Client: What chemical problem does this site pose?

Consultant: The target, an intradiol ring-cleavage dioxygenase domain-containing protein from the Bacteroidota/Chlorobiota group, presents a loop-rich surface where aromatic rings, histidines and acidic side chains lie close together. A binder must cover greasy patches while satisfying polar groups. Every structure and outcome here is a model's prediction, plausible but untested.

Client: The target sequence is: MSITESQDLPPSGKPPAAISWMTKLVSDDEAGEPLIVTGTVYAPDGKKPLEGVVMYVYQTDASGVYNRTDRSWQRPRLRGWVKTDAGGRYEIHTIKPGSYPGSKNPAHIHATVTLPGGVERWIDEFLFDGDPFLSEMDRAQANEGDFSNVMRIHRGVDGILRCVRNIKLNAK

The starting design, a 71-residue minibinder and our first incumbent, is: MSEDDELTAQEKMALIDFRMLMRRMKKAMKGLDQEDKKKIRKAYMKLAKERFSENASPELLELMEEYGKYE

Structure prediction before any mutation:
């Protein structure tokens, strides 16, 4: 049985025709801690920034819930698309997701990437340094340099949480 | 599981999260010999049990058991 590719159909559907390098997943009155996630997407060499990469992201709300109806998990309420700019940059305005209620799974943001003309593929979820549910294996990945999916968070003087994730695409 | 046998949204998310964890396990095992692969599989299956067993649907428990057979 294929664990990730044949059974994990991307939940995104068709991307919008116009996609900016920045997106906002939440209204201004969404409950939770405001969060800005930024970064640059690189080619497999880890050096060349890639323009035009579409990234789909989705997450829970601050209570750890994707949607109020059980039948809408394929359409998470907090979701959006970005397309990297000329410098390979993206920016996501959201709130820090809640962990699933009654679960020891860390808080996370799910993501896929699609290269121009390419097929949508999962990438490792965004994780947050300091989360009590992170494993030693997750933390070891945080020490692997510039492309860790475990993000350090800092609160800016404006009260907004900020974190960075640079992404190195796989060669296939 | 509920009366109509459909998974809740939370149960479906746990299945996806488990599969993503197994994807990471496969990446960590790539290029290693069988002894090292066995050690990594054991570590990841322990982590999966810690994260998922308390709230696992029958479907997830079954999937975890299948992966555990190869310890």
């Amino acid at each position: 049985m294929s664990i990730t590719e044949s059974q994990d159909l991307p939940p995104s559907g068709k991307p919008p025709a116009a996609i900016s390098w920045m997106t906002k997943l939440v209204s201004d009155d969404e409950a939770g801690e405001p969060l800005i996630v930024t970064g640059t997407v690189y080619a497999p060499d880890g050096k060349k920034p890639l323009e035009g990469v579409v990234m789909y992201v989705y997450q829970t709300d601050a209570s750890g819930v994707y949607n109020r109806t059980d039948r809408s998990w394929q359409r998470p309420r907090l979701r959006g698309w970005v397309k990297t700019d000329a410098g390979g940059r993206y920016e996501i305005h959201t709130i820090k997701p809640g962990s699933y209620p009654g679960s020891k799974n860390p808080a996370h943001i799910h993501a896929t990437v699609t290269l121009p003309g390419g097929v949508e593929r999962w990438i490792d979820e965004f994780l947050f340094d300091g989360d009590p549910f992170l494993s030693e294996m997750d933390r070891a990945q945080a020490n692997e340099g510039d492309f860790s999916n475990v993000m350090r968070i800092h609160r800016g003087v404006d009260g907004i949480l900020r974190c960075v994730r640079n992404i190195k695409l796989n060669a296939k | 599981m509920s009366e109509d046998d459909e998974l809740t949204a939370q149960e479906k998310m746990a299945l996806i999260d488990f599969r993503m964890l197994m994807r990471r396990m496969k990446k960590a095992m790539k290029g290693l010999d069988q002894e090292d692969k066995k050690k990594i599989r054991k570590a990841y299956m322990k982590l999966a049990k810690e994260r998922f067993s308390e709230n696992a649907s029958p479907e997830l428990l079954e999937l975890m058991e299948e992966y555990g057979k190869y310890e």

What about Ala9→Lys/Lys26→Gln in the binder? Ala9 grazes target Trp73, and Lys26 grazes target Ile3.

Consultant: Predicted binding is about the same, so the incumbent stays. Lys9 lies against target Ser72 and Trp73, while Gln26 finds no lasting partner. These light contacts probably matter little.

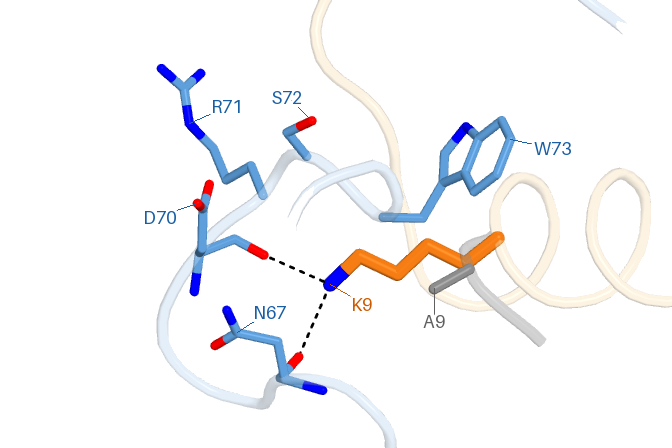
Ala9→Lys near target Ser72 and Trp73, with the old side chain gray, the new one orange and target residues blue. Dashes in these pictures mark polar contacts in a single prediction; some don't hold up in repeat predictions, and the text doesn't count them.

Client: And Arg23→Ile/Leu63→Ile? Arg23 forms a salt bridge with target Asp124; Leu63 has no steady contact.

Consultant: No real change is expected, and neither is kept. Ile23 loses the bridge, while Ile63 reaches target Ile3. The bridge may be dispensable, or offset by gains elsewhere.

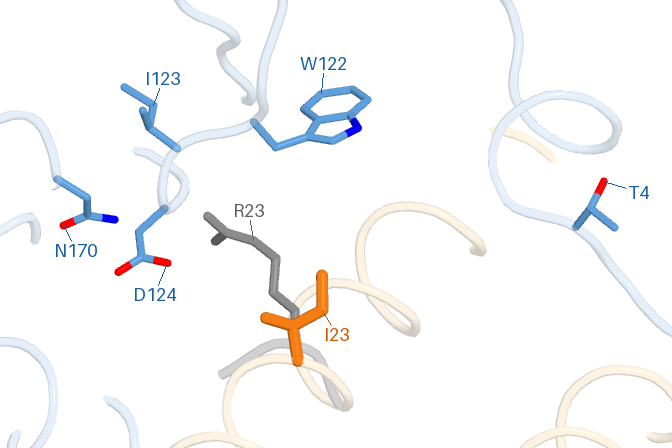
Arg23→Ile near target Trp122 and Asp124.

Client: Next is Arg24→Tyr/Leu47→Thr. Arg24 pairs with target Glu125 and Asp138, and Leu47 rests on target Ser135 and Met137.

Consultant: This is expected to hurt and is dropped. The model cannot place the binder reliably, so any explanation is tentative: lost charge pairing, poorer cover for the methionine, or both.

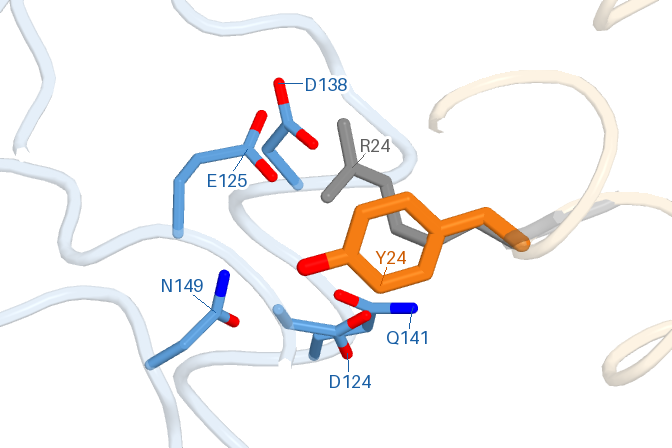
Arg24→Tyr, laid onto the incumbent's pose, near target Glu125 and Asp138.

Client: What of Arg19→Lys/Glu50→Arg/Glu54→Asp/Tyr67→Arg? Arg19 hydrogen-bonds to target Gln7, Glu50 brushes target Lys104, and the others lack steady partners.

Consultant: Predicted binding hardly moves, so the incumbent stands. Lys19 pairs with target Asp8, Arg50 leans on target Lys104, and Asp54 grazes target Gly102. One polar contact apparently substitutes for another.

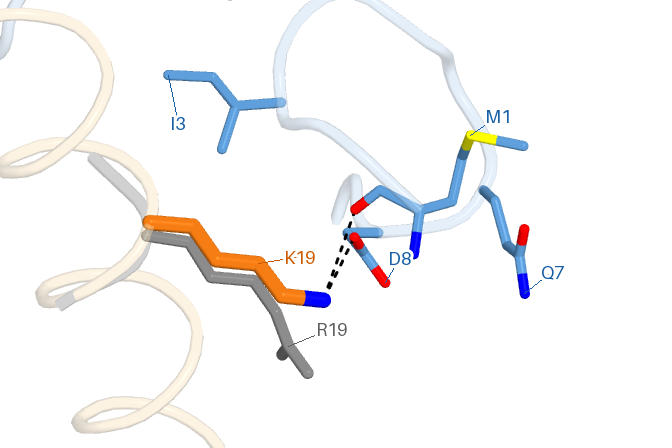
Arg19→Lys near target Ile3, Gln7 and Asp8.

Client: How about Arg24→Gln/Glu50→Gln, at the arginine bridging target Glu125 and Asp138 and the glutamate beside target Lys104?

Consultant: It is predicted to bind about as well, and is not adopted. Gln24 gives up both bridges and touches target Gln141; Gln50 still brushes the lysine. Charge at position 24 therefore seems optional.

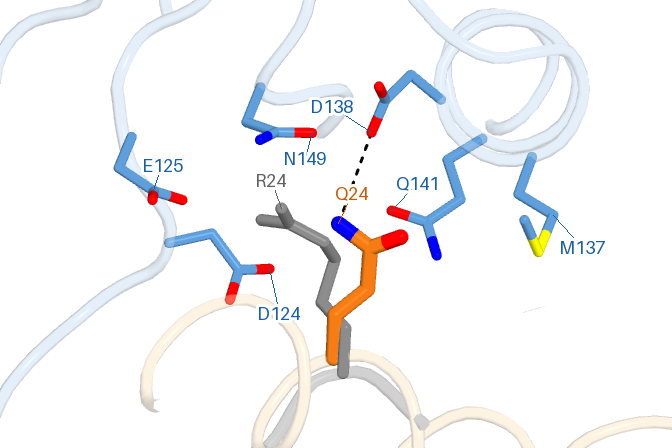
Arg24→Gln near target Glu125, Asp138 and Gln141.

Client: And Met20→Gln/Asn55→Tyr? Met20 lies on target Trp122, and Asn55 skims target Gly102.

Consultant: The pair is predicted to improve binding and becomes the incumbent. Gln20 keeps the tryptophan contact. Tyr55 settles against target Tyr100 and hydrogen-bonds to the backbone of target Pro101. A ring with a hydroxyl plausibly suits that loop, though either replacement could be responsible.

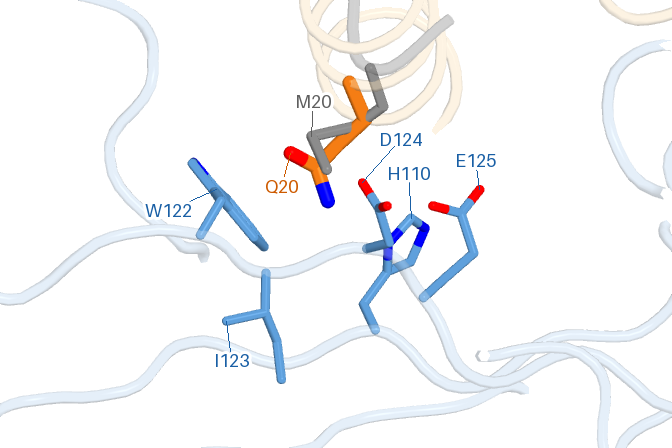
Met20→Gln near target Trp122, Ile123 and Glu125.

Client: Then Ala9→Ser/Met13→Gly? Ala9 now brushes target Asn67, while Met13 contacts target Pro11, Tyr66 and Pro76.

Consultant: Predicted binding is stronger, and both carry forward. Ser9 meets target Trp73, Gly13 lightly touches target Tyr66 and Tyr100, and binder Asp17 gains a hydrogen bond to target His108. Glycine usually destabilizes helices, but removing bulk may let this one seat better.

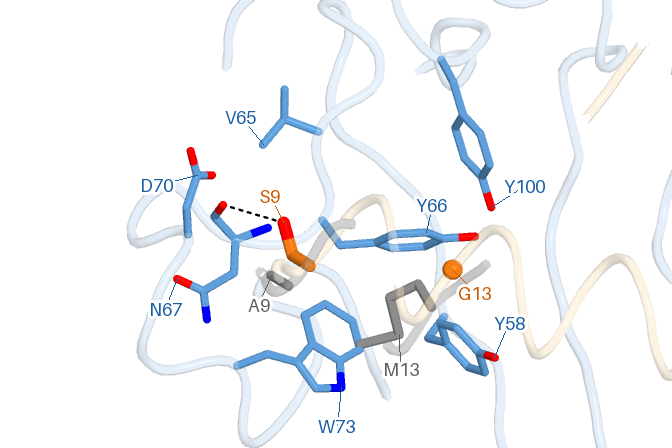
Met13→Gly/Ala9→Ser near target Tyr66, Trp73 and Tyr100.

Client: What about Glu6→Met/Ile16→Leu? Glu6 skims target Arg71, Ser72 and Trp73; Ile16 sits on target Trp122.

Consultant: This is expected to be a much weaker binder, and is discarded. Met6 has no stable partner, and Leu16 leaves the tryptophan, only grazing target Pro11 and Tyr58. Leucine branches farther from the backbone and may fit poorly, although the loss of Glu6 could contribute.

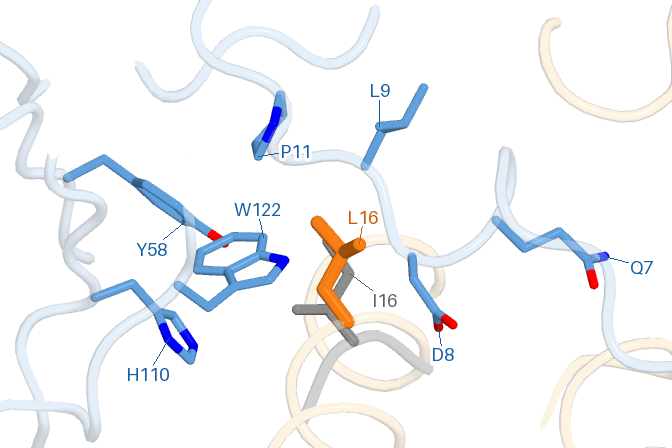
Ile16→Leu near target Pro11, Tyr58 and Trp122.

Client: And Asp5→Glu/Ile16→Val? Asp5 has no regular contact, and Ile16 again starts on target Trp122.

Consultant: This design is predicted to bind more tightly and takes over as incumbent. Val16 stays on the tryptophan, and Glu5 just reaches target Ser72. Valine, like isoleucine, branches at the beta carbon, suggesting that this shape matters, though its effect is not isolated.

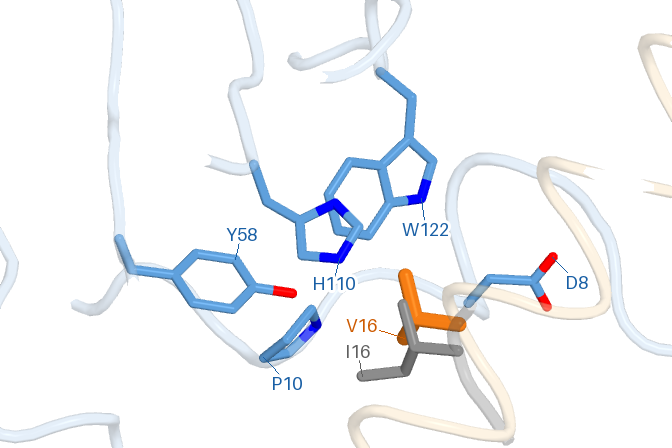
Ile16→Val near target Tyr58, His110 and Trp122.

Client: Next, Gln10→Asn/Asp33→Ser. Gln10 hydrogen-bonds to the backbone of target Gly64 and Tyr66 and touches Val65 between them; Asp33 has no steady contact.

Consultant: Predicted binding is essentially unchanged, and the incumbent remains. Asn10 keeps the hydrogen bonds without the valine contact, so the amide probably matters more than its reach. Ser33 stays unpartnered.

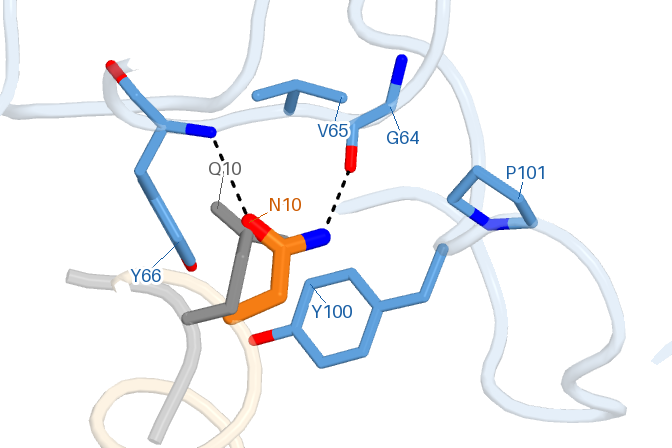
Gln10→Asn near target Gly64, Val65 and Tyr66.

Client: Consider Gln20→Asn/Arg24→Thr/Ala28→Gly/Arg51→Lys. On the target, Gln20 holds Trp122 and the Ile123 backbone, Arg24 pairs with Glu125, and Ala28 grazes Gln141. Arg51 lies along target Lys104 to Pro106, bonding to the Phe133 backbone and Asp138.

Consultant: The set is predicted to impair binding greatly and is rejected. No trustworthy pose emerges. Lysine may be unable to reproduce arginine's spread of hydrogen bonds, but the other replacements shorten contacting side chains and could weaken the helix.

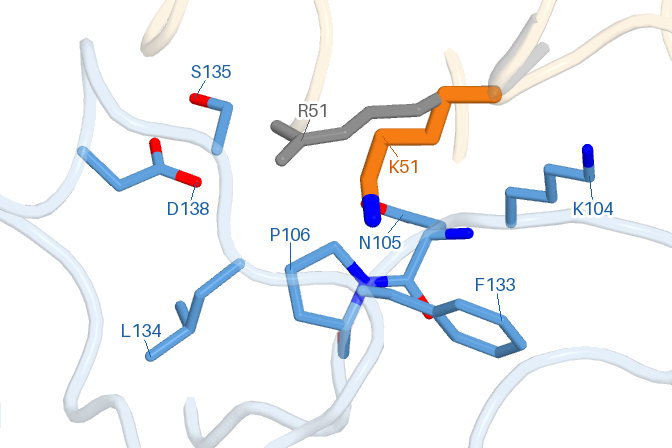
Arg51→Lys, laid onto the incumbent's pose, near target Pro106, Phe133 and Asp138.

Client: What about Glu3→Tyr/Tyr55→Trp? Glu3 has no fixed partner; Tyr55 contacts target Tyr100, Pro101 and Ser103.

Consultant: Predicted binding is weaker, so neither stays. Tyr3 brushes target Ile3, and Trp55 rests on target Gly102 and Ser103 without the hydrogen bond to Pro101. The pose shifts, costing binder Gln10 and Gly13 hydrogen bonds too. The bulkier ring, lacking a hydroxyl, may be the cause.

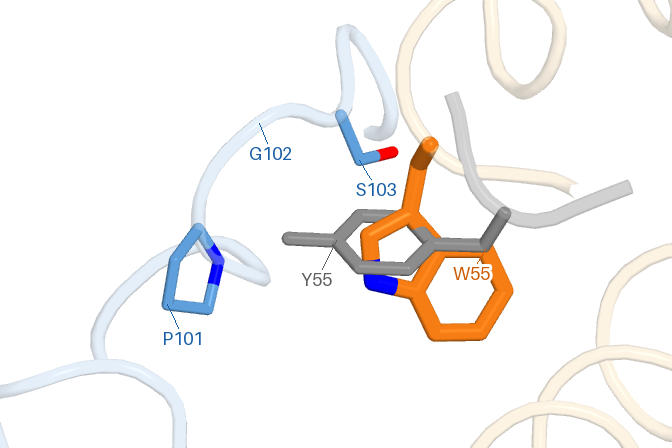
Tyr55→Trp, with the old binder laid onto the new pose, near target Pro101, Gly102 and Ser103.

Client: And Val16→Arg/Arg24→His/Ala28→Gln/Arg51→Asn? Their present target partners include Trp122, Glu125, Gln141 and Asp138, respectively.

Consultant: This is expected to hurt badly and is set aside. The binder's placement is uncertain, so contacts cannot explain it. Arg16 may crowd a spot suited to compact side chains, and Asn51 may fall short of the aspartate.

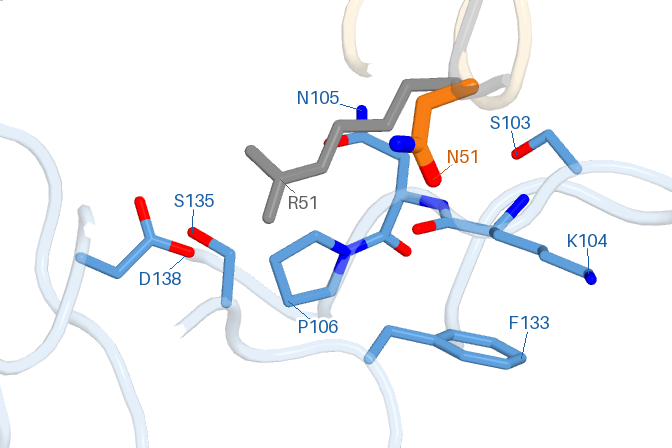
Arg51→Asn, laid onto the incumbent's pose, near target Asn105, Phe133 and Asp138.

Client: How about Asp4→Leu/Gln10→Asn/Lys12→Arg/Lys27→Arg? Asp4 grazes target Trp73, Lys12 lies on it, Gln10 bonds to target Gly64 and Tyr66, and Lys27 skims target Asp124.

Consultant: Together they are expected to help, giving a new incumbent. Leu4 meets target Ile3, while Asn10 and Arg12 retain those hydrogen bonds and the tryptophan contact. Arg27 pairs with target Asp124 and hydrogen-bonds to target Gln141. Asn10 was part of a neutral pair earlier, so the gain more likely comes from among the others.

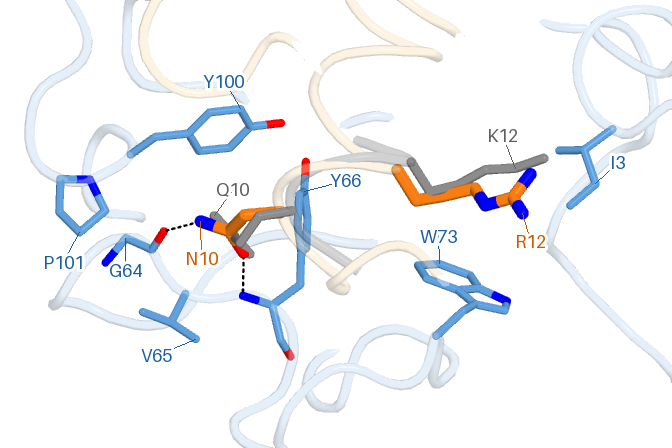
Gln10→Asn/Lys12→Arg near target Gly64, Tyr66 and Trp73.

Client: Then Arg51→Tyr/Glu59→Arg? Arg51 links target Asn105, Pro106, Phe133 and Asp138; Glu59 brushes target Thr4.

Consultant: It is predicted to bind far more weakly and is not kept. Tyr51 still lies along the loop and hydrogen-bonds to target Asp138, but the salt bridge and the bond to target Phe133 disappear. Arg59 finds no partner. Packing alone apparently cannot stand in for arginine's charge and hydrogen bonds.

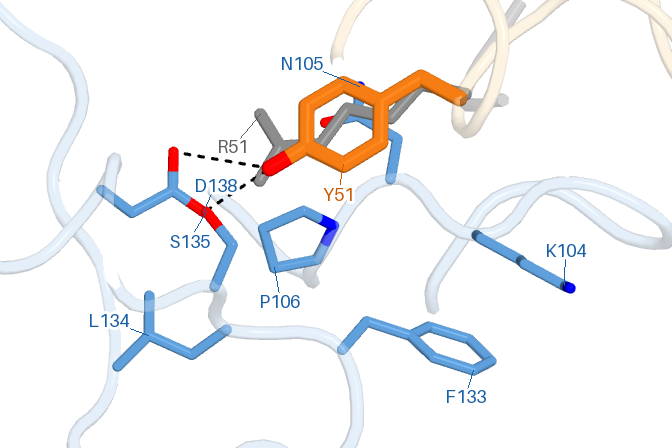
Arg51→Tyr near target Pro106, Phe133 and Asp138.

Client: And Leu4→Phe/Arg51→Ser/Phe52→Asn/Tyr55→Leu? On the target, Leu4 touches Ile3, Arg51 bonds to Phe133 and Asp138, Phe52 touches Asn105, and Tyr55 holds Tyr100 and Pro101.

Consultant: Predicted binding is much weaker, and the incumbent stands. With no dependable pose, I can only infer that removing the arginine and both nearby rings leaves that target loop poorly held.

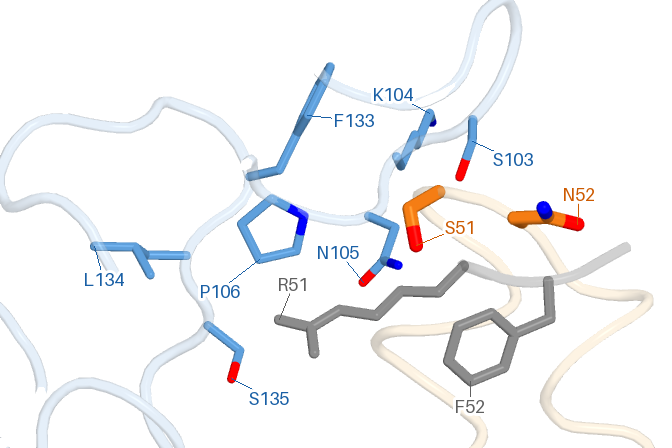
Arg51→Ser/Phe52→Asn, laid onto the incumbent's pose, near target Asn105, Pro106 and Phe133.

Client: Which design is best overall?

Consultant: The one combining Asp4→Leu/Asp5→Glu/Ala9→Ser/Gln10→Asn/Lys12→Arg/Met13→Gly/Ile16→Val/Met20→Gln/Lys27→Arg/Asn55→Tyr. It is expected to be a far stronger binder than the start, with a confidently modelled interface.

Its sequence is: MSELEELTSNERGALVDFRQLMRRMKRAMKGLDQEDKKKIRKAYMKLAKERFSEYASPELLELMEEYGKYE

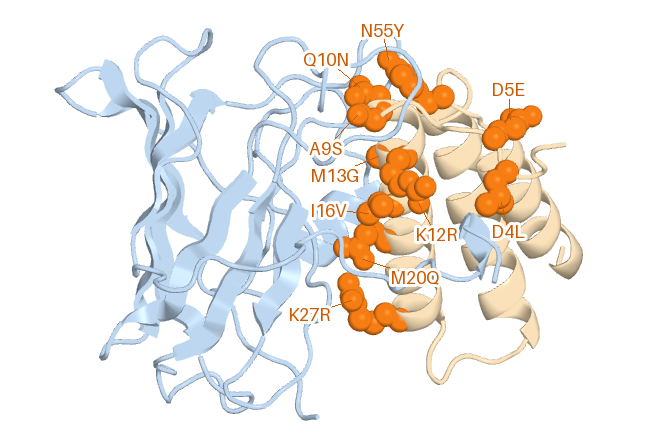
The whole final complex, with the target pale blue, the binder pale orange and side chains that differ from the start as orange spheres.

Client: So what does this target want from a binder?

Consultant: On the binder's first helix, the predictions favor small residues at 9 and 13, an amide at 10 for the target's backbone, and a compact, beta-branched side chain at 16 with glutamine at 20 against target Trp122. Asp17 hydrogen-bonds to target Tyr100, Asn105, His108 and His110, though it was never varied. Arginines at 12 and 27 suit target Trp73 and Asp124, while the charges at 23 and 24 look negotiable.

Farther along, they favor hydrophobic cover for target Met137 from positions 43, 44 and 47, tyrosine at 55, and especially arginine at 51, linking the target's Phe133 backbone and Asp138. Every design replacing that arginine has much weaker predicted binding, although always with other replacements. With the same caveat, the predictions argue against leucine or arginine at 16, threonine at 47, and tryptophan or leucine at 55.